# Designing a minibinder against ribosomal protein bS20

The target is bS20, a bacterial protein that binds RNA in the small ribosomal subunit. The site considered here spans several helices, where hydrophobic side chains lie among charged ones, mostly lysines and arginines.

Target sequence: MAHSKSAKKRIRQNEKRRLHNKALRSAAKTAIKKVMSAIEEGNLEEAKKLLPYAQKKIDKACKRNVIHKNNGARKKSRLYRLVQSISESKEES

Starting binder, 91 residues: SEEEERRRRSRERYKRFFKRLIRRNMKIIKSIDREMLRVLKLAIVWIAVGMAIEAGDDGDDDAIDFDDLLDLIEEGLEELEREYDRLRDEQ

A model of the two together, with the target as the first chain:
């Protein structure tokens, strides 16, 4: 029974996906720790420098559906609208 | 149901942690301007989202629902901004 080529391919693809998602989560965790440490030290200038990096890593982890297990595309849009509104709360109008 | 109770327990656990995070950041807002408040708010968002990612990865049945997470974040940021505005009005 040469039954497992399709199953073997599926297992390999799943393992590759799992390892990639783990790497993304690890990068996001590291970025979060750096931002959290800067805030705890009262160094908001350093937190400001780290935010684009942390956002990038966390956004990548979100795209790879780590959170997606429990949420649809609408919930991701809600997060990004929140982030956008904070970033654009400029109004010197 | 047991599903509703598990979801409720997960939300309460993250709610306690998130409230602690917000409270720690309340002491910082006395000394920062509006630009730095924006930085702080963004940091809080990404910290909270990152915690949800970490919990979900461990296969933890207690992972917070994403809508519940966003509700907590919005609540906390509104509280932070209200306190910031209050402090500015007292100056």
């Amino acid at each position: 029974m040469a039954h497992s080529k399709s199953a073997k391919k599926r297992i390999r693809q799943n393992e590759k996906r799992r390892l990639h998602n783990k790497a993304l989560r690890s990068a996001a965790k590291t970025a979060i720790k750096k931002v959290m440490s800067a805030i705890e030290e009262g160094n908001l200038e350093e937190a400001k420098k780290l935010l684009p990096y942390a956002q990038k890593k966390i956004d990548k982890a979100c795209k790879r559906n780590v959170i997606h297990k429990n949420n649809g595309a609408r919930k991701k849009s809600r997060l990004y609208r929140l982030v956008q509104s904070i970033s654009e709360s400029k109004e010197e109008s | 149901s047991e599903e509703e109770e598990r979801r409720r327990r997960s939300r309460e656990r993250y709610k306690r942690f998130f409230k602690r995070l917000i409270r720690r950041n309340m002491k910082i807002i006395k000394s920062i301007d509006r630009e730095m408040l924006r930085v702080l708010k963004l940091a809080i968002v990404w910290i909270a989202v990152g915690m949800a990612i970490e919990a979900g990865d461990d296969g933890d049945d207690d992972a917070i629902d994403f809508d519940d997470l966003l509700d907590l974040i919005e609540e906390g940021l509104e509280e932070l901004e209200r306190e910031y505005d209050r402090l500015r009005d007292e100056q």

All structures and binding effects described here are computed, and none is an experimental measurement. Each mutant is made from the best design so far, called the template, and compared with it. Residues belong to the binder unless identified as the target's.

## 1. Ile73Phe

What does Ile73Phe do to binding? It is predicted to impair it. In helix 3, Ile73 only grazes target Leu82, whereas phenylalanine rests against it. Neighbouring Glu74, however, loses its own contact with that leucine, so the ring may be displacing useful packing. The starting design remains the template.

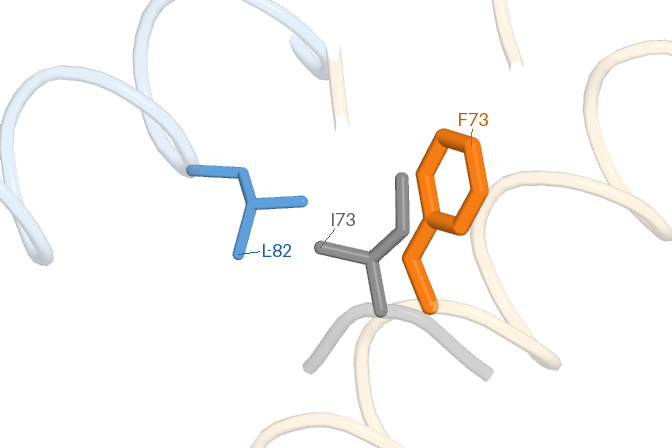
Ile73Phe beside target Leu82, with the old side chain in gray, the new one in orange and the target's residues in blue. The close-ups each come from a single predicted structure, whose polar contacts are dashed; the discussion ignores those that don't recur across predictions.

## 2. Leu42Lys

Where does Leu42Lys land relative to the template? About on par in predicted binding, so it is not kept. Leu42, in helix 2, lies against target Leu51, Val83 and Ile86. Lysine gives up the valine contact but hydrogen-bonds to target Ser87. Its long hydrocarbon stem plausibly stands in for much of the leucine.

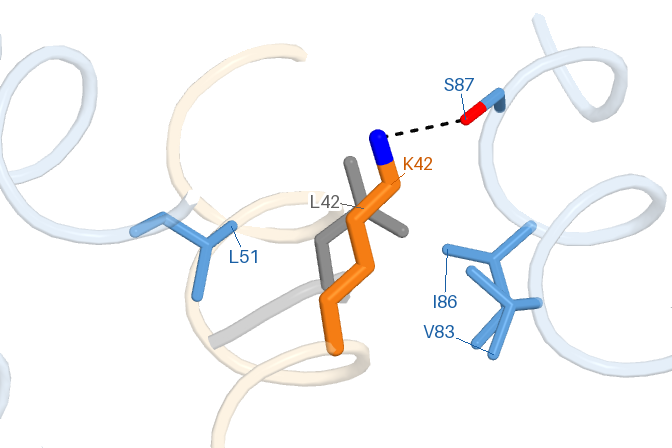
Leu42Lys with target Leu51, Val83, Ile86 and Ser87.

## 3. Leu42Val + Phe66Gly

What does Leu42Val + Phe66Gly do to affinity? It leaves predicted affinity about the same, and the template stands. Val42 keeps the leucine's partners. In helix 3, Phe66 contacts target Ile67, Asn71, Lys75 and Leu79, while glycine merely brushes the lysine. New contacts elsewhere, including Trp46 against target Tyr80, may offset the missing ring.

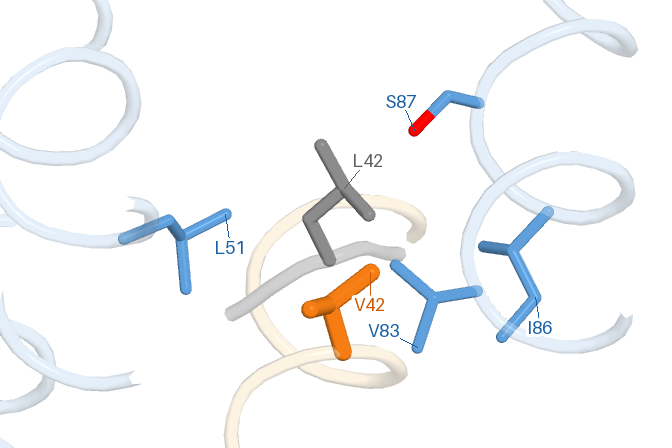
Leu42Val with target Leu51, Val83, Ile86 and Ser87.

## 4. Leu40Trp + Phe66Ser

Consider Leu40Trp + Phe66Ser: does it raise, lower or preserve binding? It lowers predicted binding and is dropped. In the template, Leu40 of helix 2 meets target Ile39, and Phe66 covers the patch around target Leu79. The mutant cannot be placed reliably, so its contacts are unknown. Since the previous mutant tolerates losing Phe66, suspicion falls on the bulky tryptophan, though neither mutation is isolated.

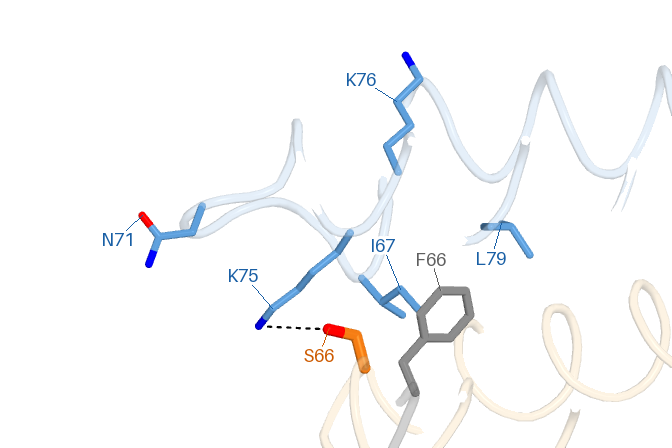
Phe66Ser with target Ile67, Asn71, Lys75, Lys76 and Leu79.

## 5. Arg24His

Does Arg24His favour or disfavour binding? It is predicted to do neither, and the template is unchanged. Arg24, in helix 1, forms a salt bridge with target Glu40. The shorter, mostly neutral histidine still touches that glutamate without pairing charges, which suggests that the bridge is replaceable.

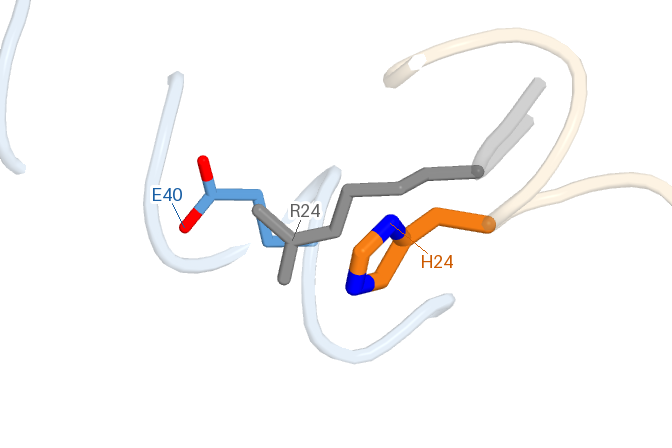
Arg24His beside target Glu40, with the old binder laid onto the new pose.

## 6. Val45Ser + Glu54Gln

What happens to affinity with Val45Ser + Glu54Gln? Computed affinity falls, so these helix 2 mutations are discarded. Val45 lightly touches target Leu79, Leu82, Val83 and Ile86, while serine skims only the last. Gln54 loses the salt bridge to target Lys29 and just reaches target Arg25. A polar hydroxyl may suit the hydrophobic patch poorly, but the two effects cannot be separated.

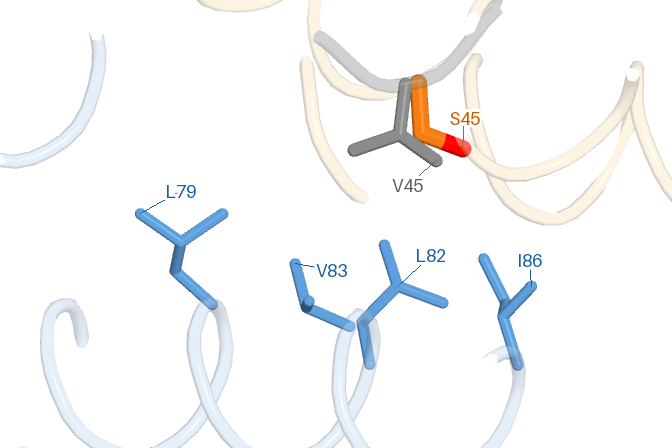
Val45Ser with target Leu79, Leu82, Val83 and Ile86.

## 7. Leu42Ile

How does Leu42Ile affect binding? It leaves modelled binding essentially unchanged and is not adopted. Isoleucine meets target Leu51, Val83 and Ile86, just as leucine does. With lysine and valine also tolerated, position 42 seems content with hydrocarbon of various shapes.

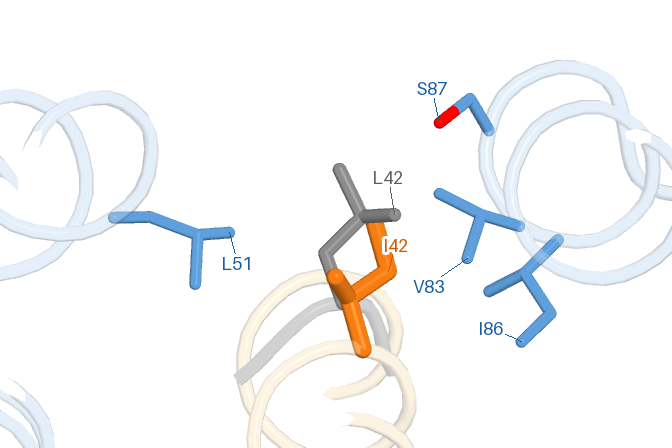
Leu42Ile with target Leu51, Val83, Ile86 and Ser87.

## 8. Asn25Tyr + Glu35Ser

Where does Asn25Tyr + Glu35Ser stand against the template? Above it in predicted binding, and it becomes the new template. In helix 1, Asn25 hardly reaches target Ile39, but tyrosine settles against it. In helix 2, Ser35 gives up a salt bridge to target Lys48 and only grazes target Glu91. Covering the isoleucine with a ring may outweigh the lost bridge, although the credit belongs to the pair.

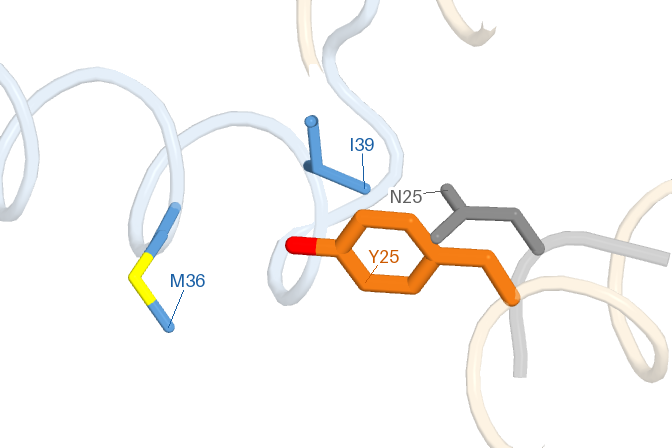
Asn25Tyr with target Met36 and Ile39.

## 9. Leu40Ala + Ile53Leu

What does Leu40Ala + Ile53Leu do to affinity? It sharply reduces predicted affinity and is rejected. Alanine keeps little of Leu40's contact with target Ile39. Further along helix 2, Ile53 touches target Arg25 and Cys62, whereas leucine meets target Ala61, Cys62 and Asn65. Ile32, in a loop, also leaves target Leu44. Lost hydrophobic cover at position 40 is a plausible cause, but either mutation could contribute.

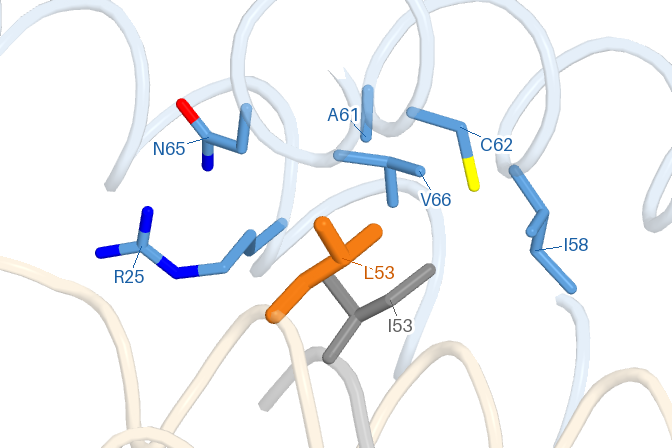
Ile53Leu with target Arg25, Ile58, Ala61, Cys62, Asn65 and Val66.

## 10. Ile53Val

Take Ile53Val: is binding raised, lowered or preserved? The prediction is that it is raised, and Val53 joins the template. Valine retains the contacts with target Arg25 and Cys62 and adds target Ala61. It is branched like isoleucine but one carbon smaller, which may let it sit more snugly on this surface.

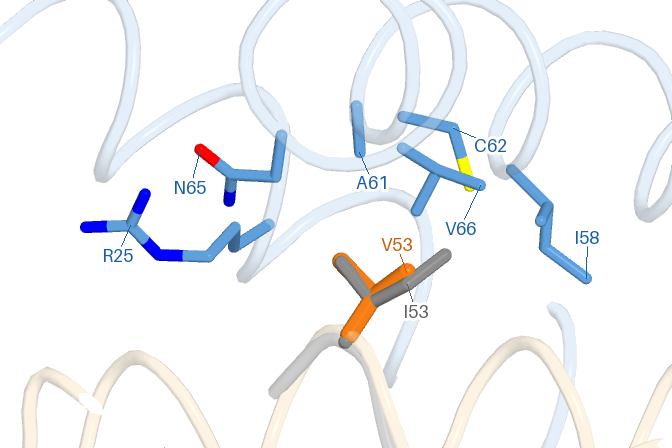
Ile53Val with target Arg25, Ile58, Ala61, Cys62, Asn65 and Val66.

## 11. Glu54Asp + Leu70Met

Is binding favoured or disfavoured by Glu54Asp + Leu70Met? It is disfavoured in the model, so neither mutation is kept. Asp54 preserves the salt bridge to target Lys29. Met70, in helix 3, keeps leucine's contacts with target Arg78 and Leu79 and adds target Leu82. These local contacts do not explain the decline, though elsewhere Ala43 parts from target Leu51 and Phe66 from target Val66.

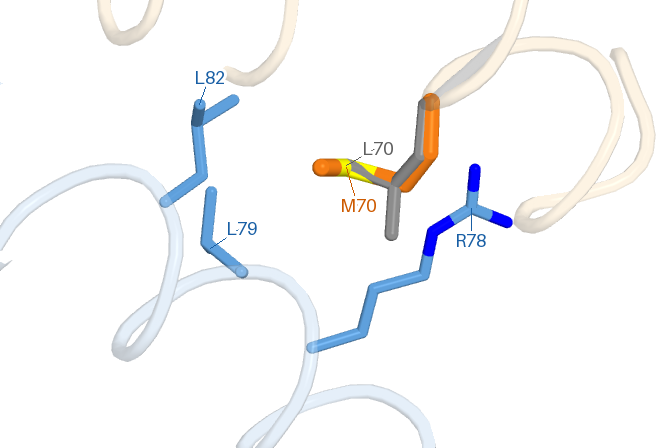
Leu70Met with target Arg78, Leu79 and Leu82.

## 12. Met36Gln + Glu54Val

How does affinity respond to Met36Gln + Glu54Val? Predicted affinity rises, and both mutations enter the template. Gln36, in helix 2, lies against target Leu44 as methionine does. Val54 surrenders the salt bridge and only skims target Arg25, Ala28 and Lys29, while nearby Met51 gains contact with target Ile32. That hydrophobic packing may be worth more than the charge pair, but neither mutation is tested alone.

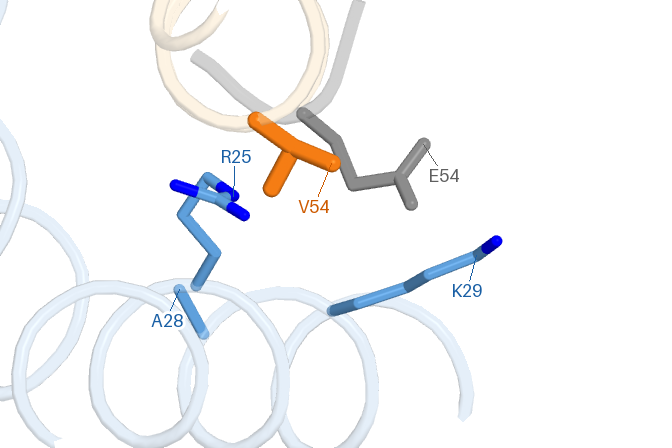
Glu54Val with target Arg25, Ala28 and Lys29.

## 13. Leu40Asp

What effect does Leu40Asp have on binding? It greatly impairs predicted binding, so Leu40 stays. Aspartate abandons target Ile39 and makes only glancing contact with target Lys48. Ile32 and Gln36 both lose target Leu44, and Arg24 loses its salt bridge. A short, charged side chain on this hydrophobic surface seems to unsettle the whole neighbourhood. The tryptophan and alanine mutants also fit a need for a medium-sized nonpolar residue here.

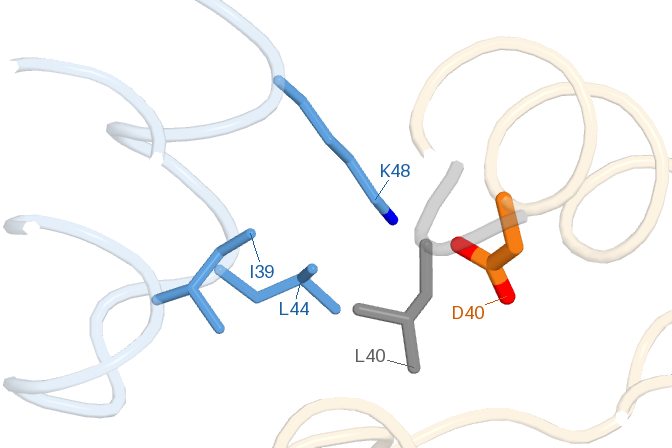
Leu40Asp with target Ile39, Leu44 and Lys48.

## 14. Asp57Met + Arg88Lys

Where does Asp57Met + Arg88Lys land? Roughly level with the template in computed binding, and it is not carried forward. Asp57, in a loop, just brushes target Arg25, while methionine spreads across target Asn21, Leu24, Arg25, Ala61 and Asn65. Position 88, in helix 3, has no lasting target contact with either side chain. The added contacts bring no evident benefit, perhaps because many of the partners are polar.

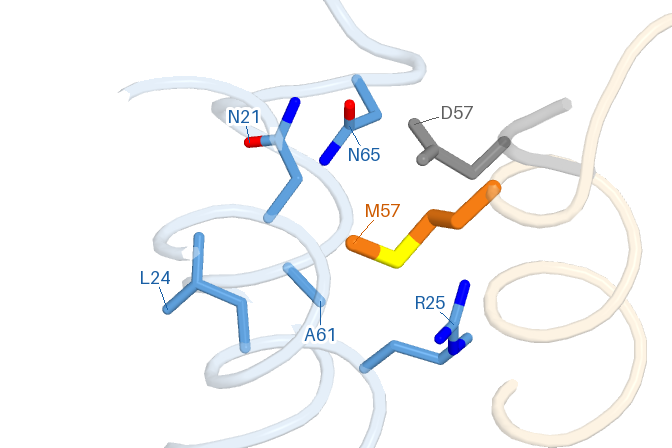
Asp57Met with target Asn21, Leu24, Arg25, Ala61 and Asn65.

## 15. Tyr25Phe + Val54Glu

What does Tyr25Phe + Val54Glu do to affinity? It is expected to reduce it, and the template holds. Phe25 lacks tyrosine's hydroxyl but still rests on target Ile39. Glu54 restores the salt bridge to target Lys29, and Met51 loses target Ile32. This mirrors mutant 12 and supports the idea that glutamate here costs useful packing, although the missing hydroxyl may also matter.

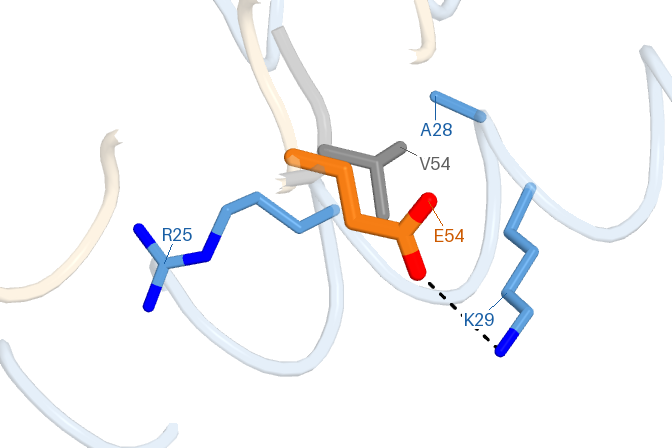
Val54Glu with target Arg25, Ala28 and Lys29.

## 16. Arg38Glu

Consider Arg38Glu: does it raise, lower or preserve binding? It roughly preserves modelled binding and is not retained. Arg38, in helix 2, lies along target Ile86 and Ser87, whereas glutamate touches target Ser89. Neither forms a salt bridge with the target, which may be why reversing the charge matters so little.

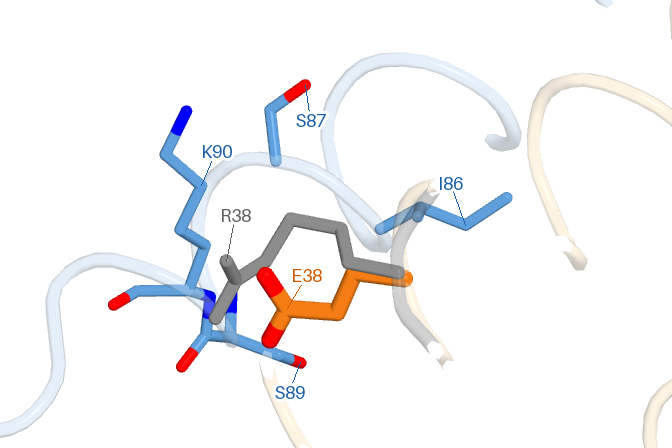
Arg38Glu with target Ile86, Ser87, Ser89 and Lys90.

## 17. Leu70Val

Does Leu70Val favour or disfavour binding? Neither, according to the prediction, so the template keeps Leu70. Leucine contacts target Arg78 and Leu79, and the shorter valine reaches only the arginine. The loss may be cheap because other binder residues, such as Phe66, also cover target Leu79.

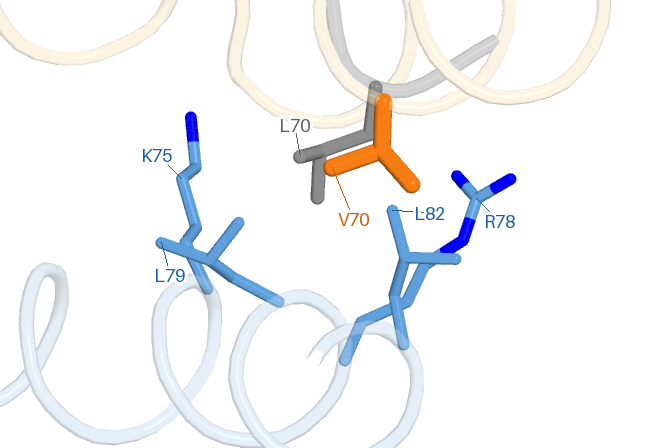
Leu70Val with target Lys75, Arg78, Leu79 and Leu82.

## What this target wants from a binder

The best design is mutant 12, which carries Asn25Tyr + Glu35Ser + Met36Gln + Ile53Val + Glu54Val. It is predicted to bind far better than the starting design, and its interface is modelled with confidence.

Final sequence: SEEEERRRRSRERYKRFFKRLIRRYMKIIKSIDRSQLRVLKLAIVWIAVGMAVVAGDDGDDDAIDFDDLLDLIEEGLEELEREYDRLRDEQ

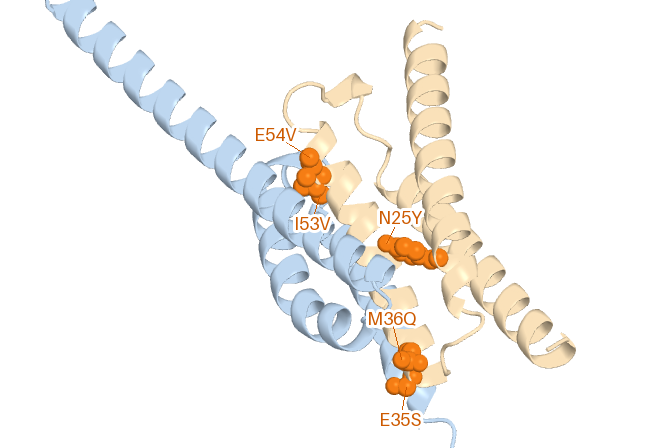
The final complex, with the target in pale blue, the binder in pale orange and the side chains that differ from the start as orange spheres.

Helix 2 carries much of the modelled interface. Leu40 meets target Ile39, joined by Tyr25 from helix 1. Trp46, never mutated, spans target Leu51, Gln55, Ile58, Leu79 and Val83. Ile47 and Met51 cover target Ile32, and Val53 fits against target Ala61, Cys62 and Val66. From helix 3, Phe66 and Leu70 cover target Leu79, while Asp67, Asp71 and Glu74, also unmutated, form salt bridges with target Arg78.

The predictions most directly favour a medium-sized hydrophobic leucine at position 40 and a small, branched valine at 53. They also favour tyrosine at 25 with serine at 35, and valine at 54 with glutamine at 36, though only as pairs. Positions 24, 38 and 42 tolerate the alternatives tried, and 70 accepts valine.

Above all, the predictions argue against aspartate at position 40, and mutants with alanine or tryptophan there also fare poorly. They disfavour phenylalanine at 73 and, less certainly, serine at 45. Overall, they appear to reward well-fitted cover of the target's hydrophobic patches more than extra contacts or salt bridges around the edge.